# Mutating a helical minibinder against the phycocyanin PC645 beta subunit

A tyrosine lay at the heart of the site on the phycocyanin PC645 beta subunit of Chroomonas sp., touched by both helices of a 63-residue minibinder. All structures and binding effects described here were computed rather than measured, and however plausible, they remain predictions.

Target sequence: MLDAFSRVVTSADSKAAYVGGADLQALKKFVSEGNKRLDAVNAIVSNASCIVSDAVSGMICENPALISPSGNCYTNRRMAACLRDAEIILRYVSYSLLSGDSSVLEDRCLGGLKETYASLGVPAAGNARAVGIMKATCVGFINNTSNQKKLSTPAGDCSALASECAGYFDKVTSALA

Starting binder sequence: NDLSEEELEIQFEFRAFLRRLRAILNLMERRISDPFDRDIFRYFLEEFDRMVEEFEEFFGLDQ

Modelled complex:
């Protein structure tokens, strides 16, 4: 997303031309699509603590053994680590959604995640259910921003952004498998 | 300085977009507690600054 405006300006400069109607339409489209993307990112970032806590709580509700003495979330320290790991994943998904590509997620988050879990002996699937719950919640937020905007601005289809966001979470799930 | 009505509208909308983007970047920055994210956020701020410069150059505002 952030590179798209640069490409429009660079194209006009390389043609040694005044920006015409086609370039103005590209800028209008960039702003329109950019505002939809910012709405999606803001919904996630503004609710990050709630998204994380709900996902970890839901995972534990489905698998109470996680908070038994042998469980990965047993003790305040281990519970804090579970929450921290989920927050890191959500943060890198939000970076990917802002930039419009998964390079930061793949290079900085996923590159070490699988290796760290293996070296610590923690099951790679330990937070996979929390990732799935965060995916569903974030997709819901993105689709809901489209519905809410019917009342104050022209409605836009955000299904492509919801699918993009889901794809980032799917990359995390695949890395954990 | 004879910007069309369409050019003035997109300039205004683009400025509003930049303000929103900066506000979201500020929100994300306040949540950073790990120096590991520092380089990623520096990249975003540099890209934002470059976008502002290109916006100003495009509309002849860079004085």
């Amino acid at each position: 997303m952030l590179d798209a405006f640069s490409r429009v300006v660079t194209s006009a400069d390389s043609k040694a031309a005044y920006v015409g109607g086609a370039d103005l339409q590209a800028l209008k489209k960039f702003v329109s699509e950019g505002n939809k993307r910012l709405d999606a990112v803001n919904a996630i970032v503004s609710n990050a603590s709630c998204i994380v806590s709900d996902a970890v709580s839901g995972m534990i509700c489905e698998n109470p053994a996680l908070i038994s003495p042998s469980g990965n979330c047993y003790t305040n320290r281990r519970m804090a680590a579970c929450l921290r790991d989920a927050e890191i994943i959500l943060r890198y998904v939000s970076y990917s959604l802002l930039s419009g590509d998964s390079s930061v997620l793949e290079d900085r988050c996923l590159g070490g995640l699988k290796e760290t879990y293996a070296s610590l002996g923690v099951p790679a699937a330990g937070n996979a259910r929390a990732v799935g719950i965060m995916k569903a919640t974030c997709v819901g937020f993105i689709n809901n921003t489209s519905n809410q905007k019917k009342l104050s601005t022209p409605a836009g289809d955000c299904s492509a952004l919801a699918s993009e966001c889901a794809g980032y979470f799917d990359k995390v799930t695949s890395a954990l498998a | 300085n004879d910007l069309s009505e369409e050019e003035l509208e997109i300039q205004f909308e683009f400025r509003a977009f930049l303000r929103r983007l900066r506000a979201i970047l500020n929100l994300m920055e306040r949540r950073i507690s790990d120096p590991f994210d520092r380089d990623i956020f520096r990249y975003f701020l540099e890209e934002f600054d470059r976008m502002v410069e290109e916006f100003e150059e495009f509309f002849g505002l860079d004085q």

Each mutant was made from the best design so far, and every mutation was in the binder.

## 1. Ile10Ala, Phe14Thr and Ile24Ser

Three side chains on the first helix were shortened. Ile10 had touched target Lys28, Phe14 the target's Phe5, Phe30 and Val31, and Ile24 its Leu38 and Asn42. Predicted affinity fell sharply. The mutant could not be placed reliably, probably because too much nonpolar surface had gone.

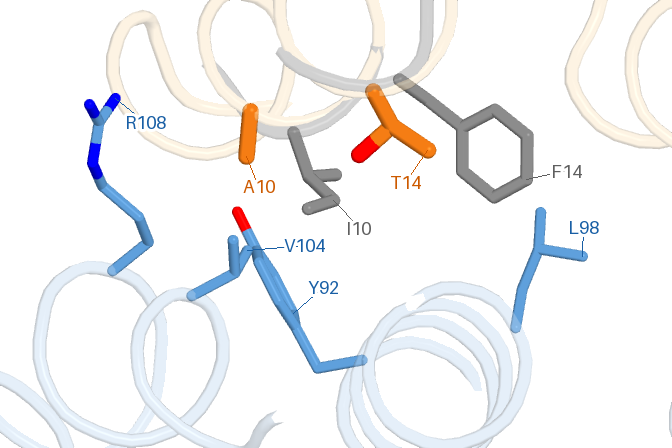
Ile10Ala and Phe14Thr (old side chains gray, new orange), with the old binder overlaid on the new pose and target Tyr92, Leu98, Val104 and Arg108 in blue. Dashes in these pictures mark polar contacts in a single prediction; the text counts only contacts that most of the models share.

## 2. Glu47Gln and Phe55Tyr

On the second helix, Glu47 had rested on target Leu2, near the like charge of target Asp3, while Phe55 had no steady partner. The modelled interaction became far weaker. No dependable pose emerged to explain why any relief of repulsion was outweighed.

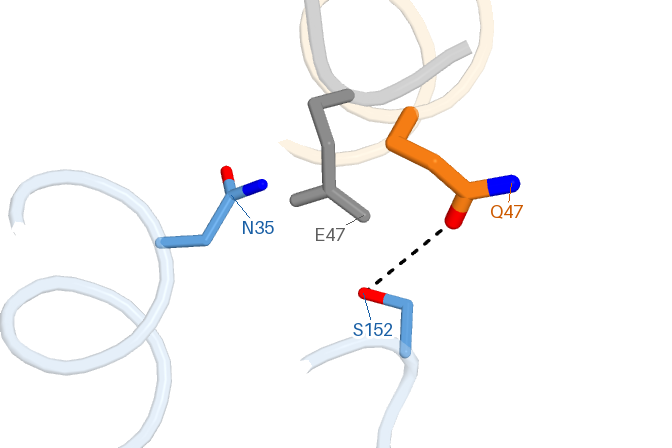
Glu47Gln with target Asn35 and Ser152, the old binder overlaid on the new pose.

## 3. Glu7Gln, Glu13Leu and Phe36Lys

Glu7 had contacted target Leu24, Glu13 had grazed target Val31, and Phe36 had lain against target Tyr92 and Arg108. Predicted affinity was essentially unchanged, and the mutations were not kept. Gln7 hydrogen-bonded to the target backbone at Ala16, Ala17 and Val19, as did Lys36 at Arg108. Losses elsewhere, including the bond from Glu6 to target Gln25, may have offset these gains.

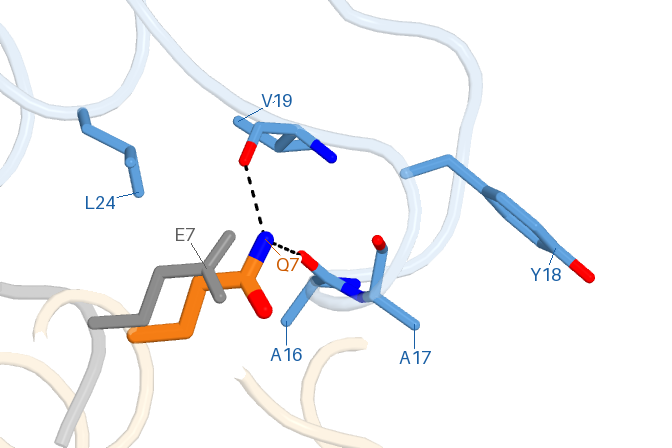
Glu7Gln with target Ala16, Ala17, Val19 and Leu24.

## 4. Glu7Tyr, Asp37Met and Arg50Asn

Asp37 had formed a salt bridge with target Arg91 and hydrogen bonds with target Tyr92 and Tyr95. Glu7 had touched target Leu24, and Arg50 had no stable contact. The mutations were predicted to impair binding. Tyr7 only brushed the leucine, and Met37 met both tyrosines without the polar bonds, a likely source of the loss.

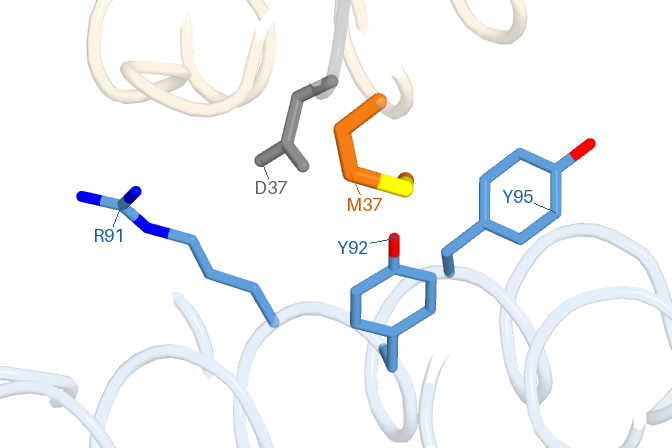
Asp37Met beside target Arg91, Tyr92 and Tyr95.

## 5. Phe36Gly and Phe55Tyr

Of these phenylalanines, only Phe36 had steady partners, target Tyr92 and Arg108. Predicted affinity fell steeply, and the pose was uncertain. Since lysine had been tolerated at position 36, the missing ring seemed an insufficient explanation. Glycine may have loosened the helix, or Tyr55, shared with mutant 2, may have fitted poorly.

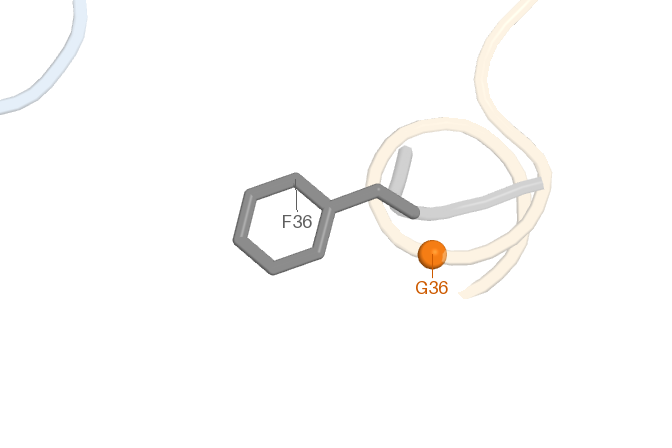
Phe36Gly, with the old binder overlaid on the new pose and no target residue near enough to draw.

## 6. Arg20Tyr, Asp39Gln and Glu54Trp

Arg20 had engaged the target through a salt bridge to Asp39, a hydrogen bond to Asn35 and contact with Leu38. The binder's own Asp39 had skimmed target Arg108, and Glu54 had hydrogen-bonded to target Ser6. A much weaker modelled interaction resulted. The binder shifted, with Tyr20 hydrogen-bonding to target Asp39 and Trp54 lying on target Val9 and Asp13. Both the lost charge pair and the added bulk may have contributed.

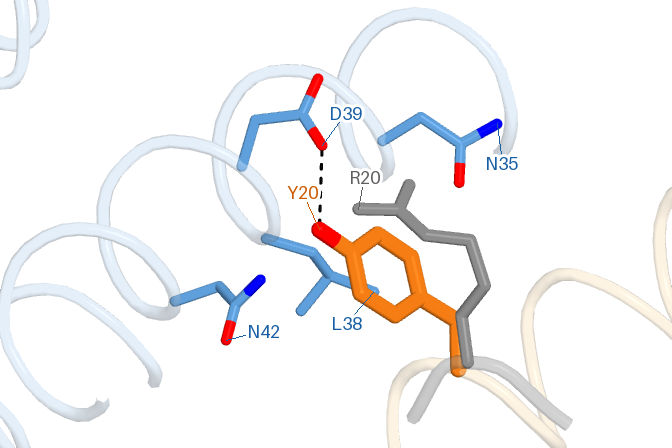
Arg20Tyr among target Asn35, Leu38, Asp39 and Asn42.

## 7. Arg20Tyr and Asp37Gln

This mutant neutralized the binder residues that had paired with target Asp39 and Arg91. It was predicted to impair binding severely. Its contacts could not be assigned with confidence, but the result suggested that the salt bridges helped to position the helices.

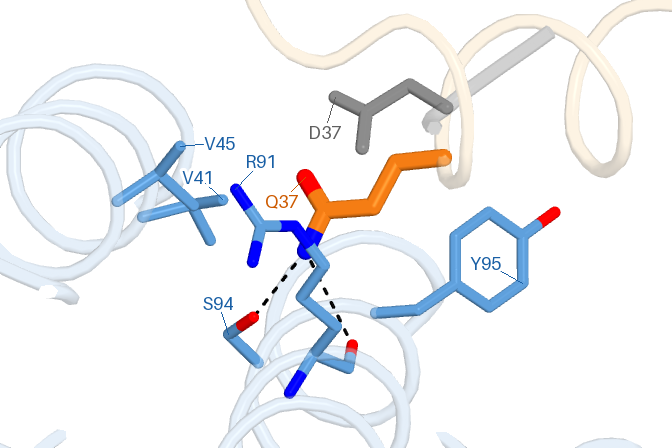
Asp37Gln with target Val45, Arg91 and Tyr95, the old binder overlaid on the new pose.

## 8. Arg20Lys, Leu25Ser and Met28Tyr

Met28 had nestled among target Val45, Ser94, Tyr95 and Leu98, the last of which Leu25 just reached, while Arg20 had paired with target Asp39. Predicted affinity fell. Lys20 preserved the salt bridge and Tyr28 hydrogen-bonded to target Ser94, but binder Phe14 and Phe17 both lost target Phe30. The larger ring may have displaced the helix.

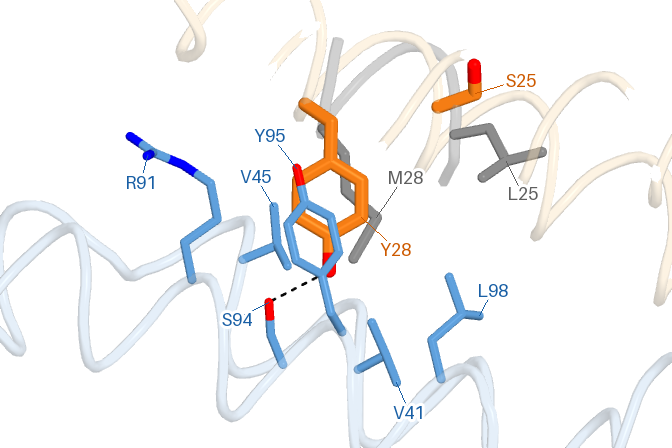
Met28Tyr and Leu25Ser with target Val45, Ser94, Tyr95 and Leu98.

## 9. Phe14Met, Phe17Thr and Met51Val

Together, Phe14, Phe17 and Met51 had covered a nonpolar target patch that included Leu2, Phe5, Phe30, Val31 and Leu38. Replacing them made the modelled interaction far weaker. No trustworthy pose was found; the smaller side chains presumably could not fill the same space.

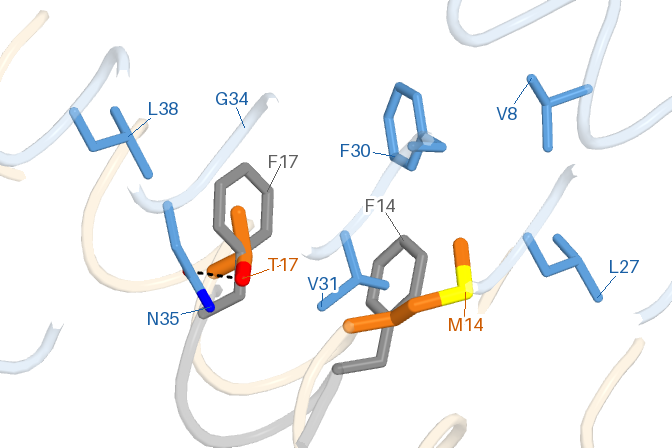
Phe17Thr and Phe14Met with target Phe30, Val31, Gly34 and Leu38.

## 10. Phe17Tyr, Phe36Asp and Phe44Val

Phe17 had touched target Met1, Phe30, Gly34 and Leu38; Phe36, target Tyr92 and Arg108; and Phe44, target Leu2, Tyr95 and Leu98. The combination was predicted to impair binding, so the starting sequence remained the best design so far. Tyr17 kept most of its partners, but Asp36 disengaged and Val44 reached only target Tyr95, which pointed to poorer packing along the second helix.

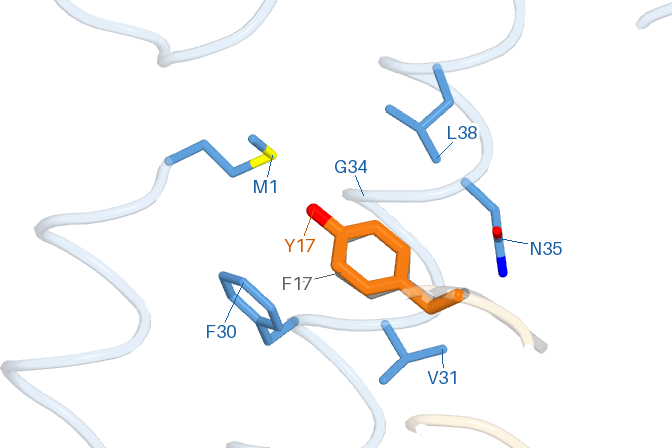
Phe17Tyr near target Met1, Phe30, Gly34 and Leu38.

## 11. Met28Leu, Ile32Ala and Glu46Arg

Met28 had occupied the space around target Val45 and Tyr95, loop residue Ile32 had grazed that tyrosine, and Glu46 had no lasting contact. Predicted affinity rose, and all three mutations were carried forward. Leu28 retained target Val45 and Tyr95, Ala32 lightly met target Arg91 and Tyr95, and Arg46 found no partner. These contacts did not explain the gain, which might have reflected a better-organized binder.

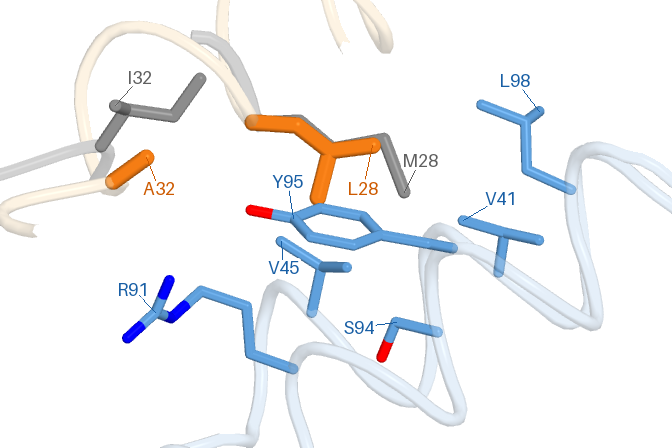
Met28Leu and Ile32Ala with target Val45, Arg91 and Tyr95.

## 12. Arg20His, Leu21Lys and Phe44Met

In the updated design, Arg20 still paired with target Asp39, Leu21 touched target Leu38, and Phe44 covered target Tyr95, Leu98 and Ser99. The mutant showed a large fall in predicted affinity and lacked a reliable pose. Plausible causes included the mostly neutral histidine replacing a charged partner and the lysine bringing charge into nonpolar surroundings.

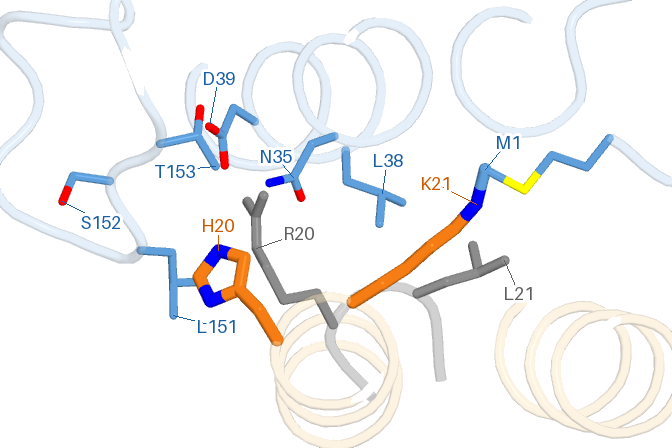
Arg20His and Leu21Lys with target Asn35, Leu38 and Asp39.

## 13. Ile24Thr, Arg31Trp and Phe41Ile

Ile24 had leaned on target Leu38, Arg31 had hydrogen-bonded to the backbone of target Val45, and Phe41 had touched target Tyr95. The modelled interaction grew slightly stronger, making this the best design so far. Trp31 spread over target Val45, Ala48, Glu87, Leu90 and Arg91, hydrogen-bonding to the glutamate. Thr24 added a hydrogen bond to target Asn42, and Ile41 kept the tyrosine contact. Either new bond, or the wider packing, could have helped.

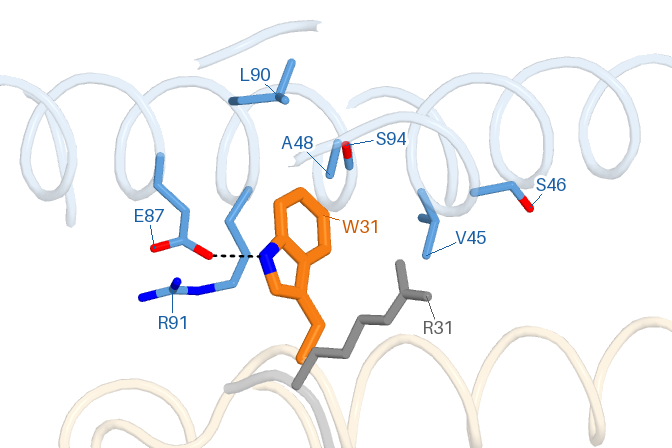
Arg31Trp among target Val45, Ala48, Glu87, Leu90 and Arg91.

## 14. Ile10Val and Trp31Glu

Ile10 by now touched target Leu24, Leu27 and Lys28, and Trp31 covered the patch around target Leu90. Predicted affinity hardly moved, and neither mutation was retained. Val10 kept the same partners, whereas Glu31 scarcely reached target Val45. Either the tryptophan mattered less than its contacts implied, or gains such as a hydrogen bond from binder Ser33 to target Arg91 compensated.

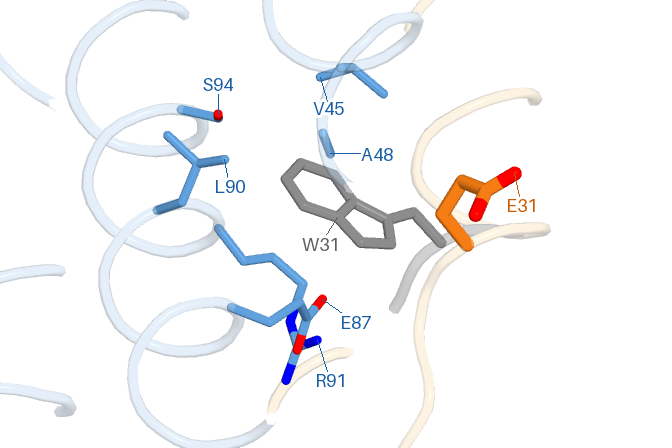
Trp31Glu with target Val45, Glu87, Leu90 and Arg91.

## 15. Glu13Arg and Leu27Arg

Both original residues had made only glancing contact, Glu13 with target Val31 and Leu27 with target Asn42 and Val45. The pair was predicted to improve binding slightly and was kept. Arg13 remained marginal, but Arg27 lay along target Val45 and hydrogen-bonded to target Asn42 and Ser46. Its long stem and polar tip suited this mixed surface, although its contribution was not isolated.

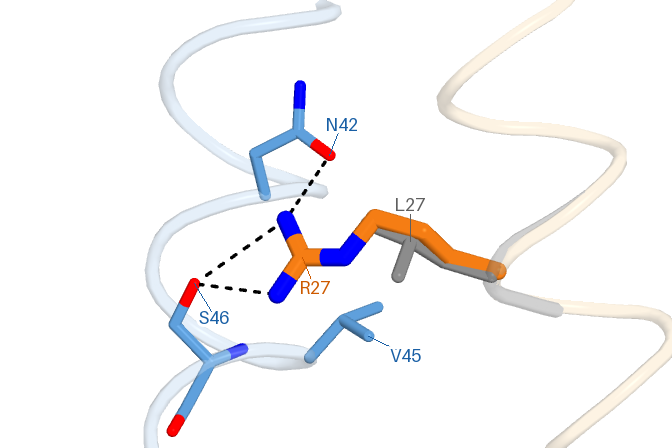
Leu27Arg beside target Asn42, Val45 and Ser46.

## 16. Phe14Met, Asp37Phe and Glu54Tyr

Phe14 had sat against target Phe5, Phe30 and Val31, Asp37 had bonded to target Arg91, Tyr92 and Tyr95, and Glu54 to target Ser6. The modelled interaction weakened greatly. Met14 merely grazed target Val31, Phe37 kept its neighbours without the polar bonds, and Tyr54 moved to target Val9. The added rings apparently could not replace the lost packing and polar pairing.

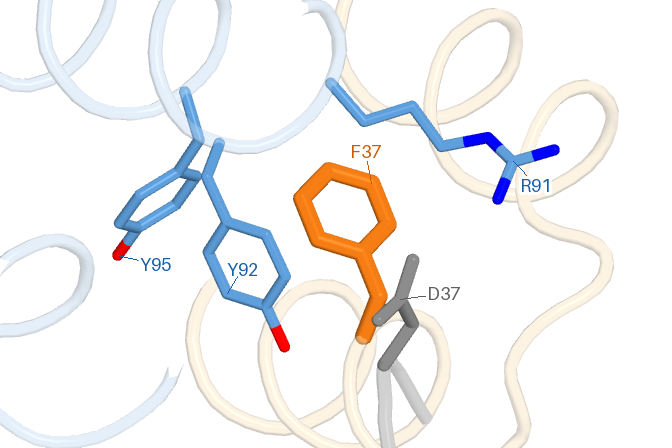
Asp37Phe with target Arg91, Tyr92 and Tyr95.

## The final design and the target's preferences

Mutant 15 was the best overall, with a confidently modelled interface and a far stronger predicted interaction than the starting binder. It carried Glu13Arg, Ile24Thr, Leu27Arg, Met28Leu, Arg31Trp, Ile32Ala, Phe41Ile and Glu46Arg.

Final binder sequence: NDLSEEELEIQFRFRAFLRRLRATLNRLERWASDPFDRDIIRYFLREFDRMVEEFEEFFGLDQ

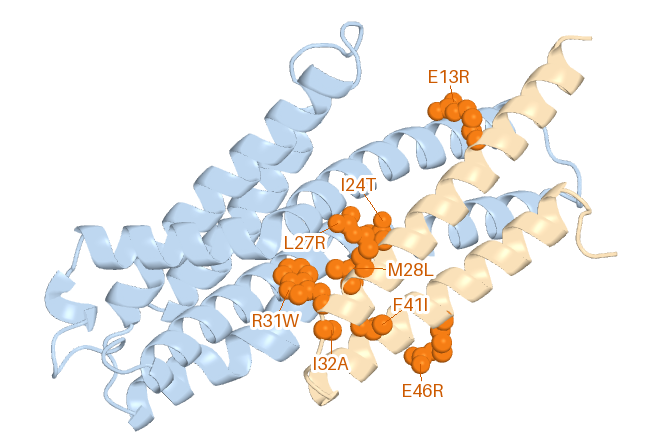
The final complex, with the target pale blue, the binder pale orange and side chains that differ from the start as orange spheres.

Because mutations always came in groups, preferences at single positions remained inferences. The predictions favored large nonpolar side chains at the core: binder Phe14, Phe17 and Met51 over the patch around target Phe5 and Phe30, Leu21 against target Leu38, and Phe44 against target Tyr95 and Leu98. They also favored complementary charges, with binder Arg20 facing target Asp39, and binder Asp37 joining target Arg91, Tyr92 and Tyr95.

Room for predicted improvement lay mainly toward the end of the first helix, where the favored combination was a small polar threonine at 24, a long arginine at 27, a compact leucine at 28 and, less certainly, tryptophan at 31. The predictions argued against shrinking the core phenylalanines, neutralizing binder positions 20 or 37, and, more tentatively, placing lysine at 21 or tyrosine at 28 or 55.